Edits to a minibinder against a Citrobacter farmeri fimbrial protein

The target was a fimbrial protein from Citrobacter farmeri.

Target sequence: MKAKLLGALLMYFTVNSHSYAADPSYNVKFTGKIVSSTCEISTDSTNQTVPLGDHISSDFSAIGVTTQPVNFKIKLMNCSDKVSGASLTFTGDTDTDDATLLALSDTGMGSSGILATGLGVQLLDKNKNSLSLNKPVLSSLTTGDNTLDYYLRYKSTKSVVTAGDATAVMYFDIQYQ

Starting binder sequence: NKRYLIIILPGDYDEEEEEEEDEEGRRLRIKRLRKGNKELIIIERENGDDYEYELRLIVEEDE

The two are predicted to dock like this:
Amino acid sequence: MKAKLLGALLMYFTVNSHSYAADPSYNVKFTGKIVSSTCEISTDSTNQTVPLGDHISSDFSAIGVTTQPVNFKIKLMNCSDKVSGASLTFTGDTDTDDATLLALSDTGMGSSGILATGLGVQLLDKNKNSLSLNKPVLSSLTTGDNTLDYYLRYKSTKSVVTAGDATAVMYFDIQYQ
Amino acid sequence: NKRYLIIILPGDYDEEEEEEEDEEGRRLRIKRLRKGNKELIIIERENGDDYEYELRLIVEEDE
């Protein structure tokens, strides 16, 4: 019980201190793979032309008269298993009377060289609810191929629509989530 | 600039599309929209994740 027991205890503490103090994480290595959280946009979707039809200005008899919606699609292919959604922003100049509408602009494809007035282009989601321009719209995505459906239509902003070119340009960008 | 293009037109048009290479061997897509005596040429150049667009308008008269 005497001096031999004390000596063994001291040797035990000395050995443990040197071995045990090793290892707050000096040799931690991070391993991993950088994975893409993206899709491939279909070439059919990178530039599209959407014809909204020919209309008579007198058919727009009040503010808020709309034409039949025309579908367009954005196809996102080979979405990785890390993608859960996308934020799409449709960009363009807004109508001065109704900021939810895309303003008409001269594409050069108009026959008269004068823009129609009192008219804008409405962007709709797949359920035909109005979407805002210049603001993100969230869509859920699944692994693999996804098709996003949208609609466009003319909408009157004045009680008198003047005849002219009803052309416009819109852009969009995609941020994956 | 990671932008994609949507052109809105009122009525019907003729559309043709082809794929070529530029002088530097980059892929490009050429879309031609025709209505009446007008042709809009949209040149799309793929540069990695970016797309560049050039628009040319041609207005022609018959002889």

All structures and outcomes were computed, and none was measured experimentally.

1. The first variant had tryptophan in place of Ile7, a residue of the binder's first strand whose backbone paired with target Gln48 and Val50. Predicted binding went down, and the starting design remained the current lead. No reliable pose emerged, possibly because the indole was too bulky to sit beside the paired strands.

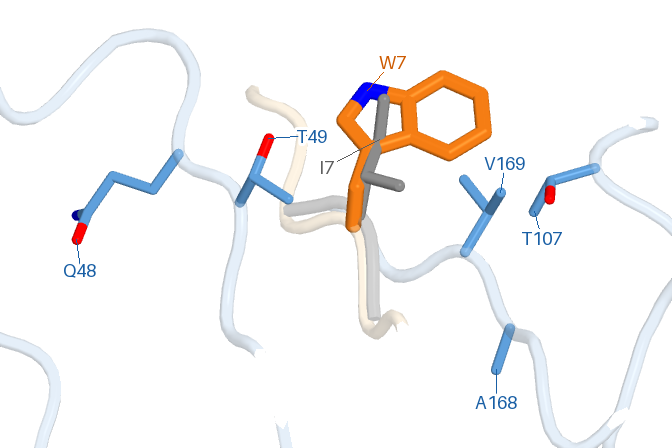
Tryptophan in place of Ile7 near target Gln48, Thr49 and Val169, with the old side chain gray, the new one orange and target residues blue. Throughout, dashed lines are the polar contacts of just the one model drawn; the description keeps to bonds found in a majority of the models.

2. Isoleucine in place of Leu5 was combined with phenylalanine in place of Leu33 and leucine in place of Glu44. Leu5 had paired with target Thr46 and Gln48 and rested against Asn47 and Tyr171. Leu33 had touched target Thr49, and Glu44 had hydrogen-bonded to target Thr46 and Asn47. Modelled engagement of the target waned, and the edits were dropped. The binder could not be placed confidently. Leucine cannot make glutamate's side-chain hydrogen bonds, but any of the edits could have been responsible.

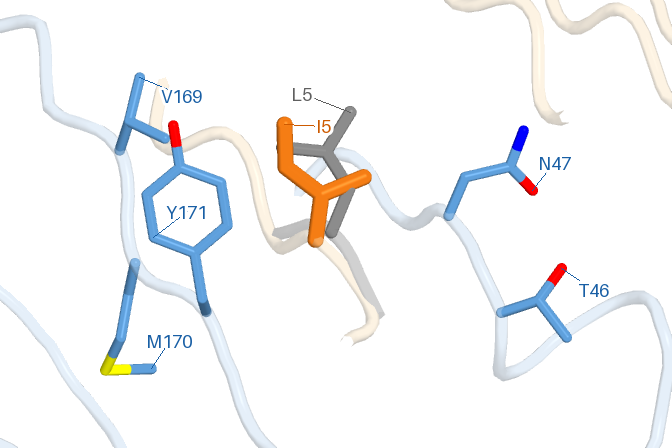
Isoleucine in place of Leu5, with target Thr46, Asn47 and Tyr171.

3. This variant put tryptophan in place of Ile6, which lay among target Phe72, Phe90, Met170 and Phe172 and paired with the Met170 backbone. Compared with the current lead, the edit produced much looser predicted binding and was discarded. No dependable complex was obtained, suggesting that this hydrophobic pocket lacked room for a double ring.

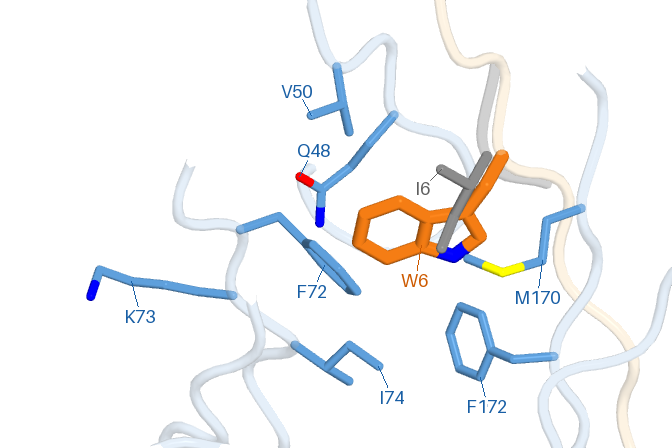
Tryptophan in place of Ile6, with target Phe72, Met170 and Phe172.

4. Asparagine was tried in place of Arg3, a binder loop residue resting on target Tyr171. The computed outcome was a wash, so arginine stayed. Asn3 only grazed target Phe172 and Asp173, while binder Gly11 gained a hydrogen bond to target Asp54 and binder Tyr53 met target Asn47. The arginine contact appeared dispensable or easily offset.

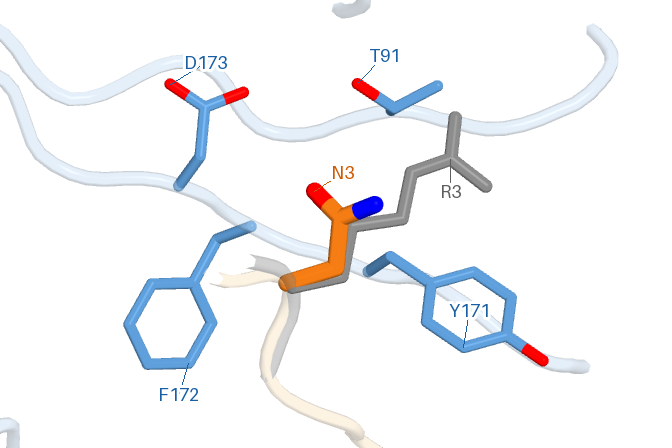
Asparagine in place of Arg3, with target Tyr171, Phe172 and Asp173.

5. Leucine in place of Arg3 came with tryptophan in place of Tyr4 and lysine in place of Gly11. Arg3 had touched target Tyr171, and Gly11 had brushed target Pro51, Gly53 and Asp54. Tyr4 had sat against target Ile41, Thr46, Phe172 and Ile174, pairing with the Phe172 backbone. The binder bearing these edits was predicted to underperform the current lead and was set aside. Its pose was uncertain, so contacts could not explain the loss.

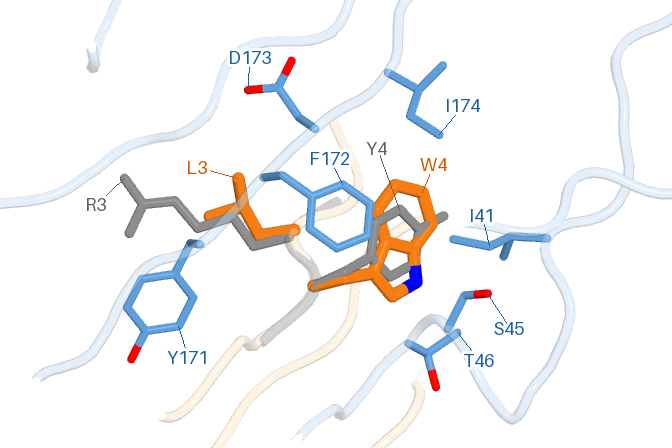
Tryptophan in place of Tyr4 and leucine in place of Arg3, with target Ile41, Tyr171 and Phe172.

6. Tryptophan in place of Tyr4 was then tested alone, replacing the ring held by target Ile41, Thr46, Phe172 and Ile174. Predicted binding fell, and tyrosine was retained. The model gave no trustworthy pose. This edit was thus unfavorable by itself, perhaps because the larger ring fitted the site poorly.

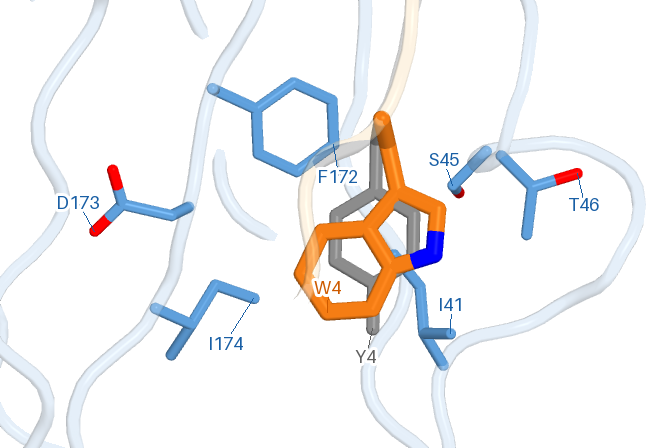
Tryptophan in place of Tyr4, with target Ile41, Thr46 and Ile174.

7. Phenylalanine in place of Tyr4 removed only the hydroxyl from the ring in that same site. Modelled engagement persisted essentially unchanged, and the current lead stood. Phe4 kept the packing against target Ile41, Thr46, Phe172 and Ile174, along with the backbone pairing, which implied that the hydroxyl contributed little.

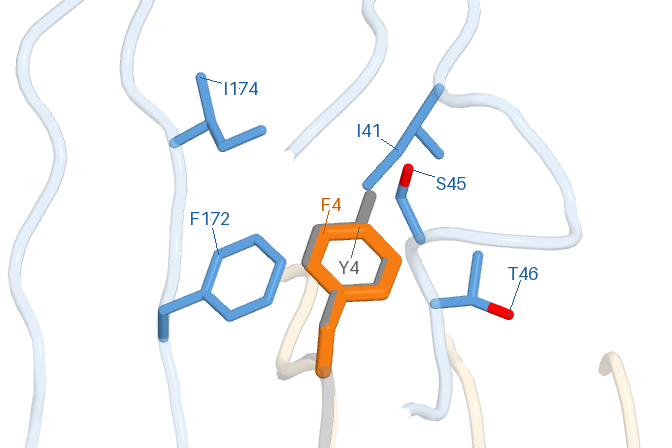
Phenylalanine in place of Tyr4, with target Ile41, Phe172 and Ile174.

8. The edits were tryptophan in place of Ile8, isoleucine in place of Leu9 and aspartate in place of Lys35. Ile8 had nestled among target Leu52, Val121, Leu152 and Ala168. Leu9 had paired with target Val50 and Leu52 and touched Thr49, Met109 and Thr167, while Lys35 had scarcely reached target Asp54 and Met109. Together the edits produced far looser predicted binding and were rejected. No confident placement resulted. Overfilling of the pocket around binder position 8 was plausible but was not tested separately.

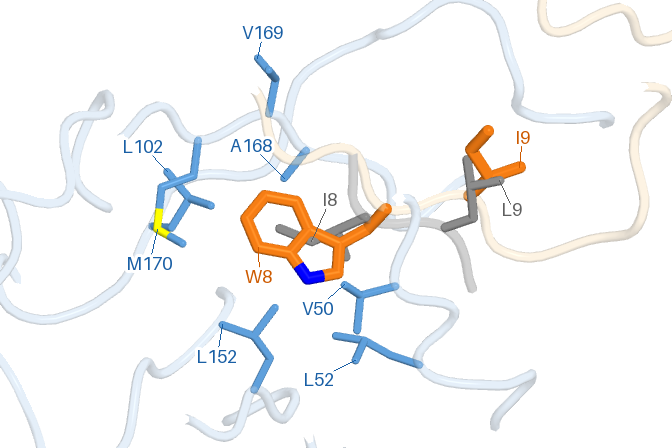
Tryptophan in place of Ile8 and isoleucine in place of Leu9, with target Leu52, Leu152 and Ala168.

9. Aspartate in place of Pro10 accompanied valine in place of Leu57. Pro10, just past the first strand, had made backbone contacts with target Gly53 and Asp54, and Leu57 had leaned on target Gly108. The predicted outcome was a gain, and this variant became the current lead. Asp10 hydrogen-bonded to the backbone of target Ala166 and lay against Ala166 and Thr167, despite the like charge of nearby Asp165. Val57 still touched target Gly108, and binder Glu15 gained a hydrogen bond to target Thr49. The new polar contacts may have outweighed the repulsion, although neither edit was isolated.

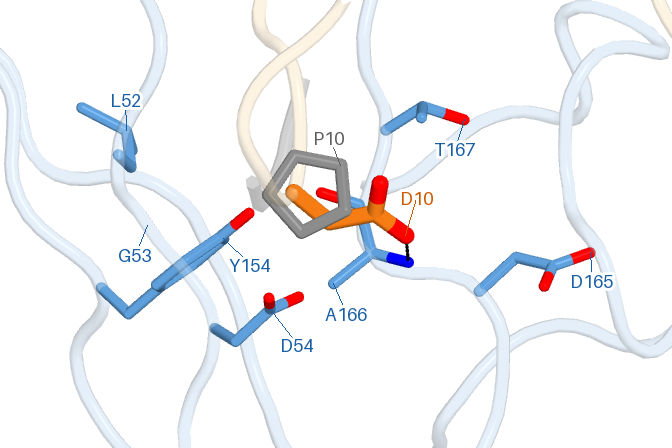
Aspartate in place of Pro10, with target Asp165, Ala166 and Thr167.

10. This variant carried leucine in place of Tyr4, serine in place of Arg29 and tyrosine in place of Lys35. Tyr4 had filled the site beside target Ile41 and Phe172, Arg29 had hydrogen-bonded to Thr43 and Thr46 of the target's helix, and Lys35 had skimmed target Asp54 and Met109. In the model it greatly underperformed the current lead and was dropped. Its pose was unresolved. Losing the aromatic ring, arginine's long reach or both could have contributed.

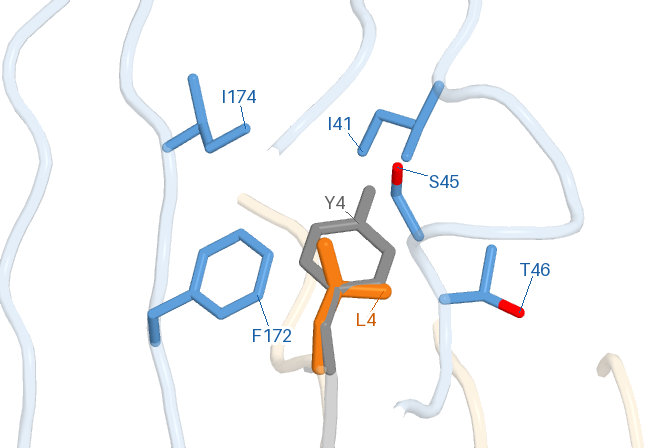
Leucine in place of Tyr4, with target Ile41, Thr46 and Phe172.

11. Tryptophan was introduced in place of both Ile8 and Leu9. Ile8 had occupied the pocket at target Leu52, Val121, Leu152 and Ala168, and Leu9 had rested on target Thr49 and Pro51. Predicted binding went down sharply, and neither edit was kept. There was no reliable pose. Both variants containing Trp8 had now fared badly, consistent with crowding, though both also altered binder position 9.

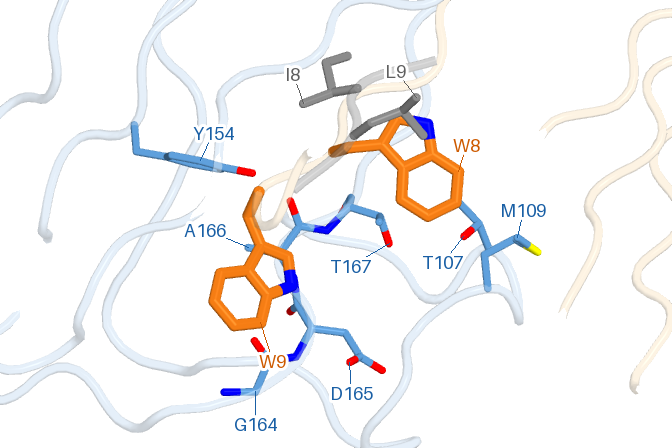
Tryptophan in place of Ile8 and Leu9, with target Met109, Tyr154 and Thr167.

12. Valine in place of Ile7 was joined by valine in place of Leu33 and glutamine in place of Glu44. Ile7 had paired with target Gln48 and Val50, Leu33 had touched target Thr49, and Glu44 had hydrogen-bonded to target Thr46. Computed engagement intensified, and all three edits were carried forward. Val7 and Gln44 preserved those hydrogen bonds, whereas Val33 made only slight contact. Binder Arg3 regained target Tyr171, and binder Glu17 approached the like charge of target Asp44. These contacts did not clearly explain the gain.

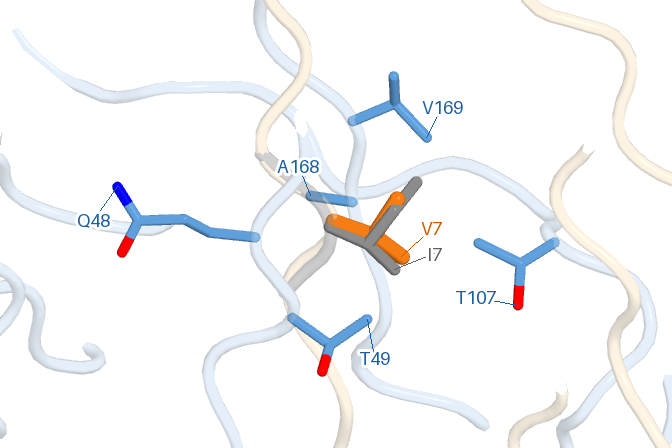
Valine in place of Ile7, with target Gln48, Thr49 and Val169.

13. Asparagine in place of Leu5 was paired with histidine in place of Ile42. Leu5 had bonded to the backbones of target Thr46 and Gln48 and lain against Tyr171, while Ile42 had hardly met target Asn47 and Thr49. The edits produced much looser predicted binding than the current lead and were discarded. Asn5 hydrogen-bonded to target Asn47, and His42 to target Thr49, but the pose shifted and binder Tyr4 lost target Ile174. The added bonds may not have repaid the cost of stripping water from polar side chains.

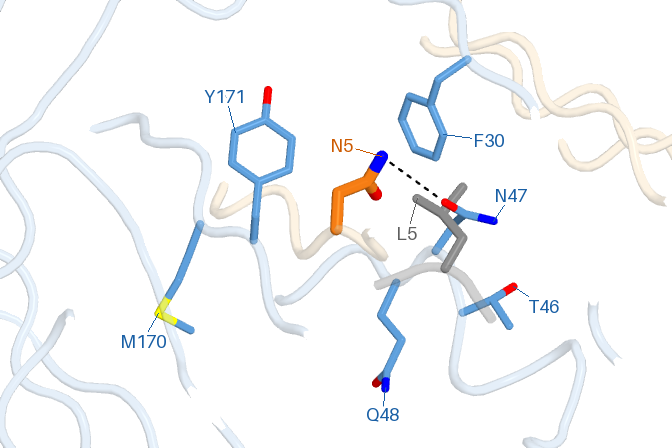
Asparagine in place of Leu5, with target Asn47, Gln48 and Tyr171.

14. Tryptophan in place of Tyr4 was tried on the current lead, where tyrosine still contacted target Ile41, Thr46, Phe172 and Ile174. The predicted outcome was a loss, so tyrosine remained. This time a pose was obtained, in which Trp4 kept those neighbors and added target Asp173, while binder Tyr51 lost its packing on target Thr46. The larger ring may have disturbed its surroundings even as it touched more of the target.

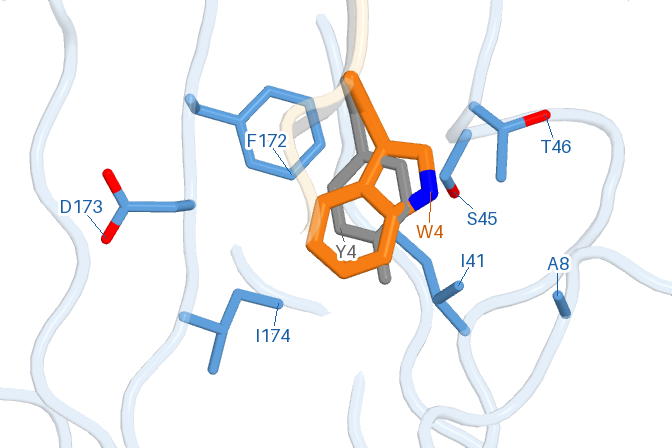
Tryptophan in place of Tyr4, with target Thr46, Asp173 and Ile174.

15. Phenylalanine in place of Tyr13 came with tyrosine in place of Arg32 and aspartate in place of Glu46. Tyr13, in a binder loop, had touched target Met109, while the other two had no lasting target contact. The binder bearing these edits was predicted to outperform the current lead and replaced it. Phe13 lay along target Thr49, Val50 and Pro51. Binder Val7 gained target Thr49, and binder Leu9 gained target Met109 and Thr167. The less polar ring may have suited that strand surface, but indirect effects of Tyr32 and Asp46, neither in steady target contact, could not be excluded.

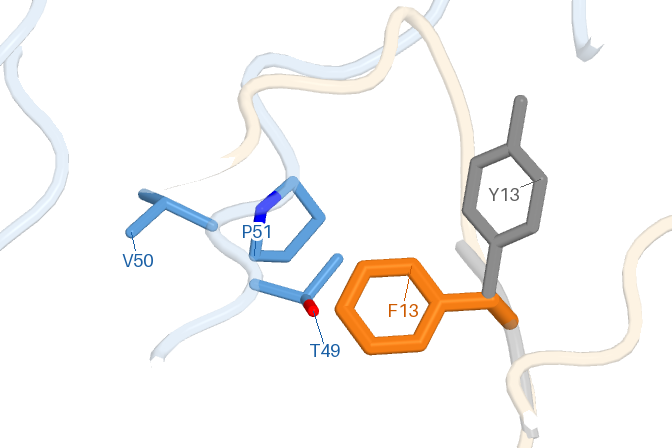
Phenylalanine in place of Tyr13, with target Thr49, Val50 and Pro51.

16. Methionine in place of Gly11 added a side chain where the binder loop had only brushed target Pro51, Gly53 and Asp54. Predicted binding went up, and the variant became the current lead. Met11 settled against target Met109, binder Leu9 reached target Thr107, and binder Asp10 paired with the backbone of target Asp54. The flexible nonpolar chain probably helped by covering hydrophobic surface beyond glycine's reach.

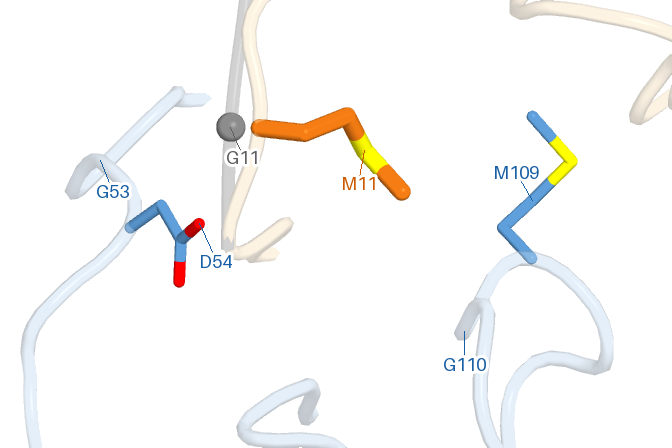
Methionine in place of Gly11, with target Asp54, Met109 and Gly110.

17. The edits were methionine in place of Lys2, isoleucine in place of Arg34 and leucine in place of Tyr53. Lys2 had grazed target Phe172 and Asp173, and Arg34 had grazed target Met109. Tyr53 had hydrogen-bonded to the backbone of target Thr46 and rested on Asn47 and Tyr171. Modelled engagement waned steeply, and the edits were dropped. Met2 touched target Lys33 and Leu53 paired with target Phe30, while binder Leu9 lost target Thr107 and Thr167 and binder Met11 lost target Met109. The new contacts apparently did not make up for those lost, though no single edit could be blamed.

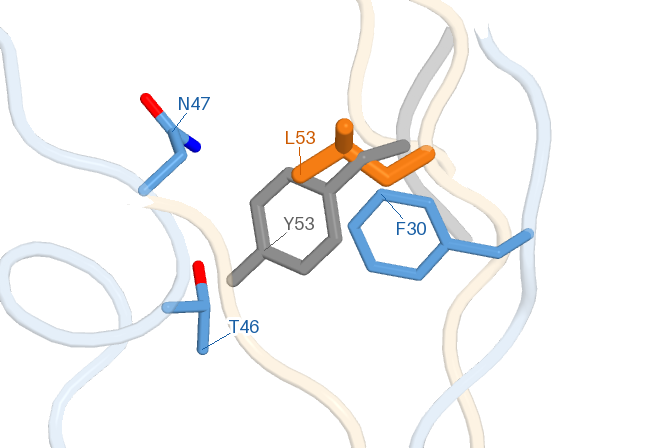
Leucine in place of Tyr53, with target Phe30, Thr46 and Asn47.

18. Valine in place of Ile6 accompanied asparagine in place of Glu39 and proline in place of Tyr51. Ile6 had contacted target Phe72, Phe90, Met170 and Phe172, whereas Glu39 and Tyr51 had lightly touched target Met109 and Thr46, respectively. The combination produced far looser predicted binding and was not kept. Val6 no longer packed against target Phe72 or Phe90, Asn39 stayed marginal, and Pro51 had no stable target contact. An underfilled pocket was one plausible cause, and disruption of the binder's fifth strand by proline was another.

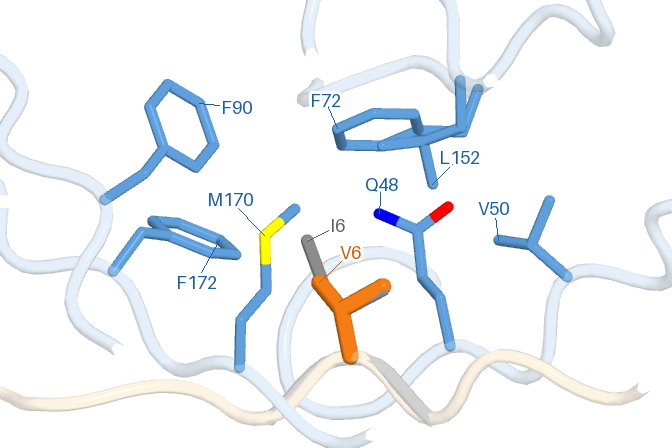
Valine in place of Ile6, with target Phe72, Phe90 and Met170.

19. Isoleucine was put in place of Asn1, the binder's terminal residue, which had no consistent target contact. Against the current lead, the predicted outcome was a wash, and asparagine stayed. Ile1 touched target Asp173 and Gln175, but nonpolar contact with these polar residues at the chain end probably offered little.

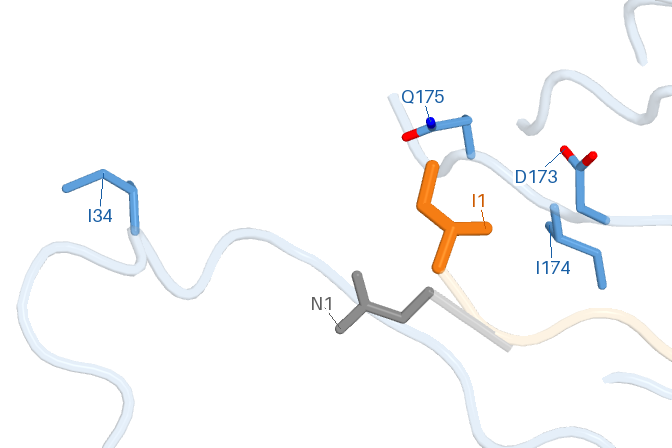
Isoleucine in place of Asn1, with target Asp173, Ile174 and Gln175.

The best design overall was variant 16, predicted to bind far better than the starting design and modelled with a confident interface. Its accumulated edits gave it Val7, Asp10, Met11, Phe13, Tyr32, Val33, Gln44, Asp46 and Val57.

Final binder sequence: NKRYLIVILDMDFDEEEEEEEDEEGRRLRIKYVRKGNKELIIIQRDNGDDYEYELRVIVEEDE

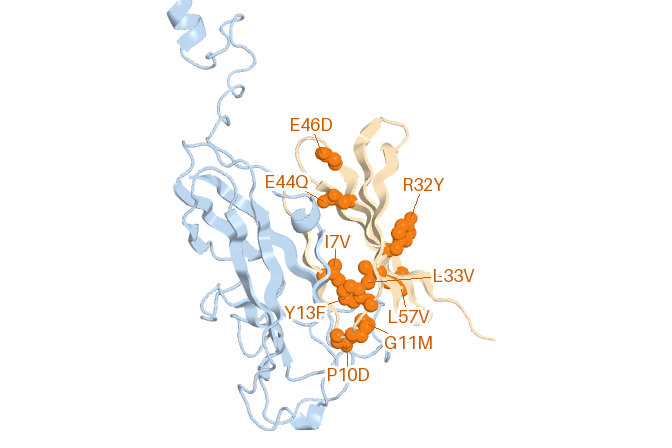
The final complex, with the target pale blue, the binder pale orange and side chains that differ from the start as orange spheres.

The predictions favored a binder strand, positions 4 to 9, whose backbone paired with target Thr46 to Leu52 on one edge and target Ala168 to Phe172 on the other. Its alternating side chains at 4, 6 and 8 occupied hydrophobic sites where fit appeared to matter more than bulk. Tyrosine or phenylalanine suited position 4, and isoleucine was never bettered at 6 or 8. Between them, the favored designs kept leucine at 5 and 9 and valine or isoleucine at 7.

Every predicted gain left positions 4, 6 and 8 intact. The clearest came from methionine at binder position 11, against target Met109. Binder Asp10, bonded to the target Ala166 backbone, and binder Phe13, over target Thr49 and Pro51, were favored only as parts of combined edits. The predictions argued against tryptophan at binder positions 4, 6 and 7, and probably 8. With less certainty, because other edits accompanied them, they also disfavored smaller side chains at 4 or 6, a polar one at 5, proline within a strand, and removal of binder Arg29 or Tyr53 from beside the target's helix.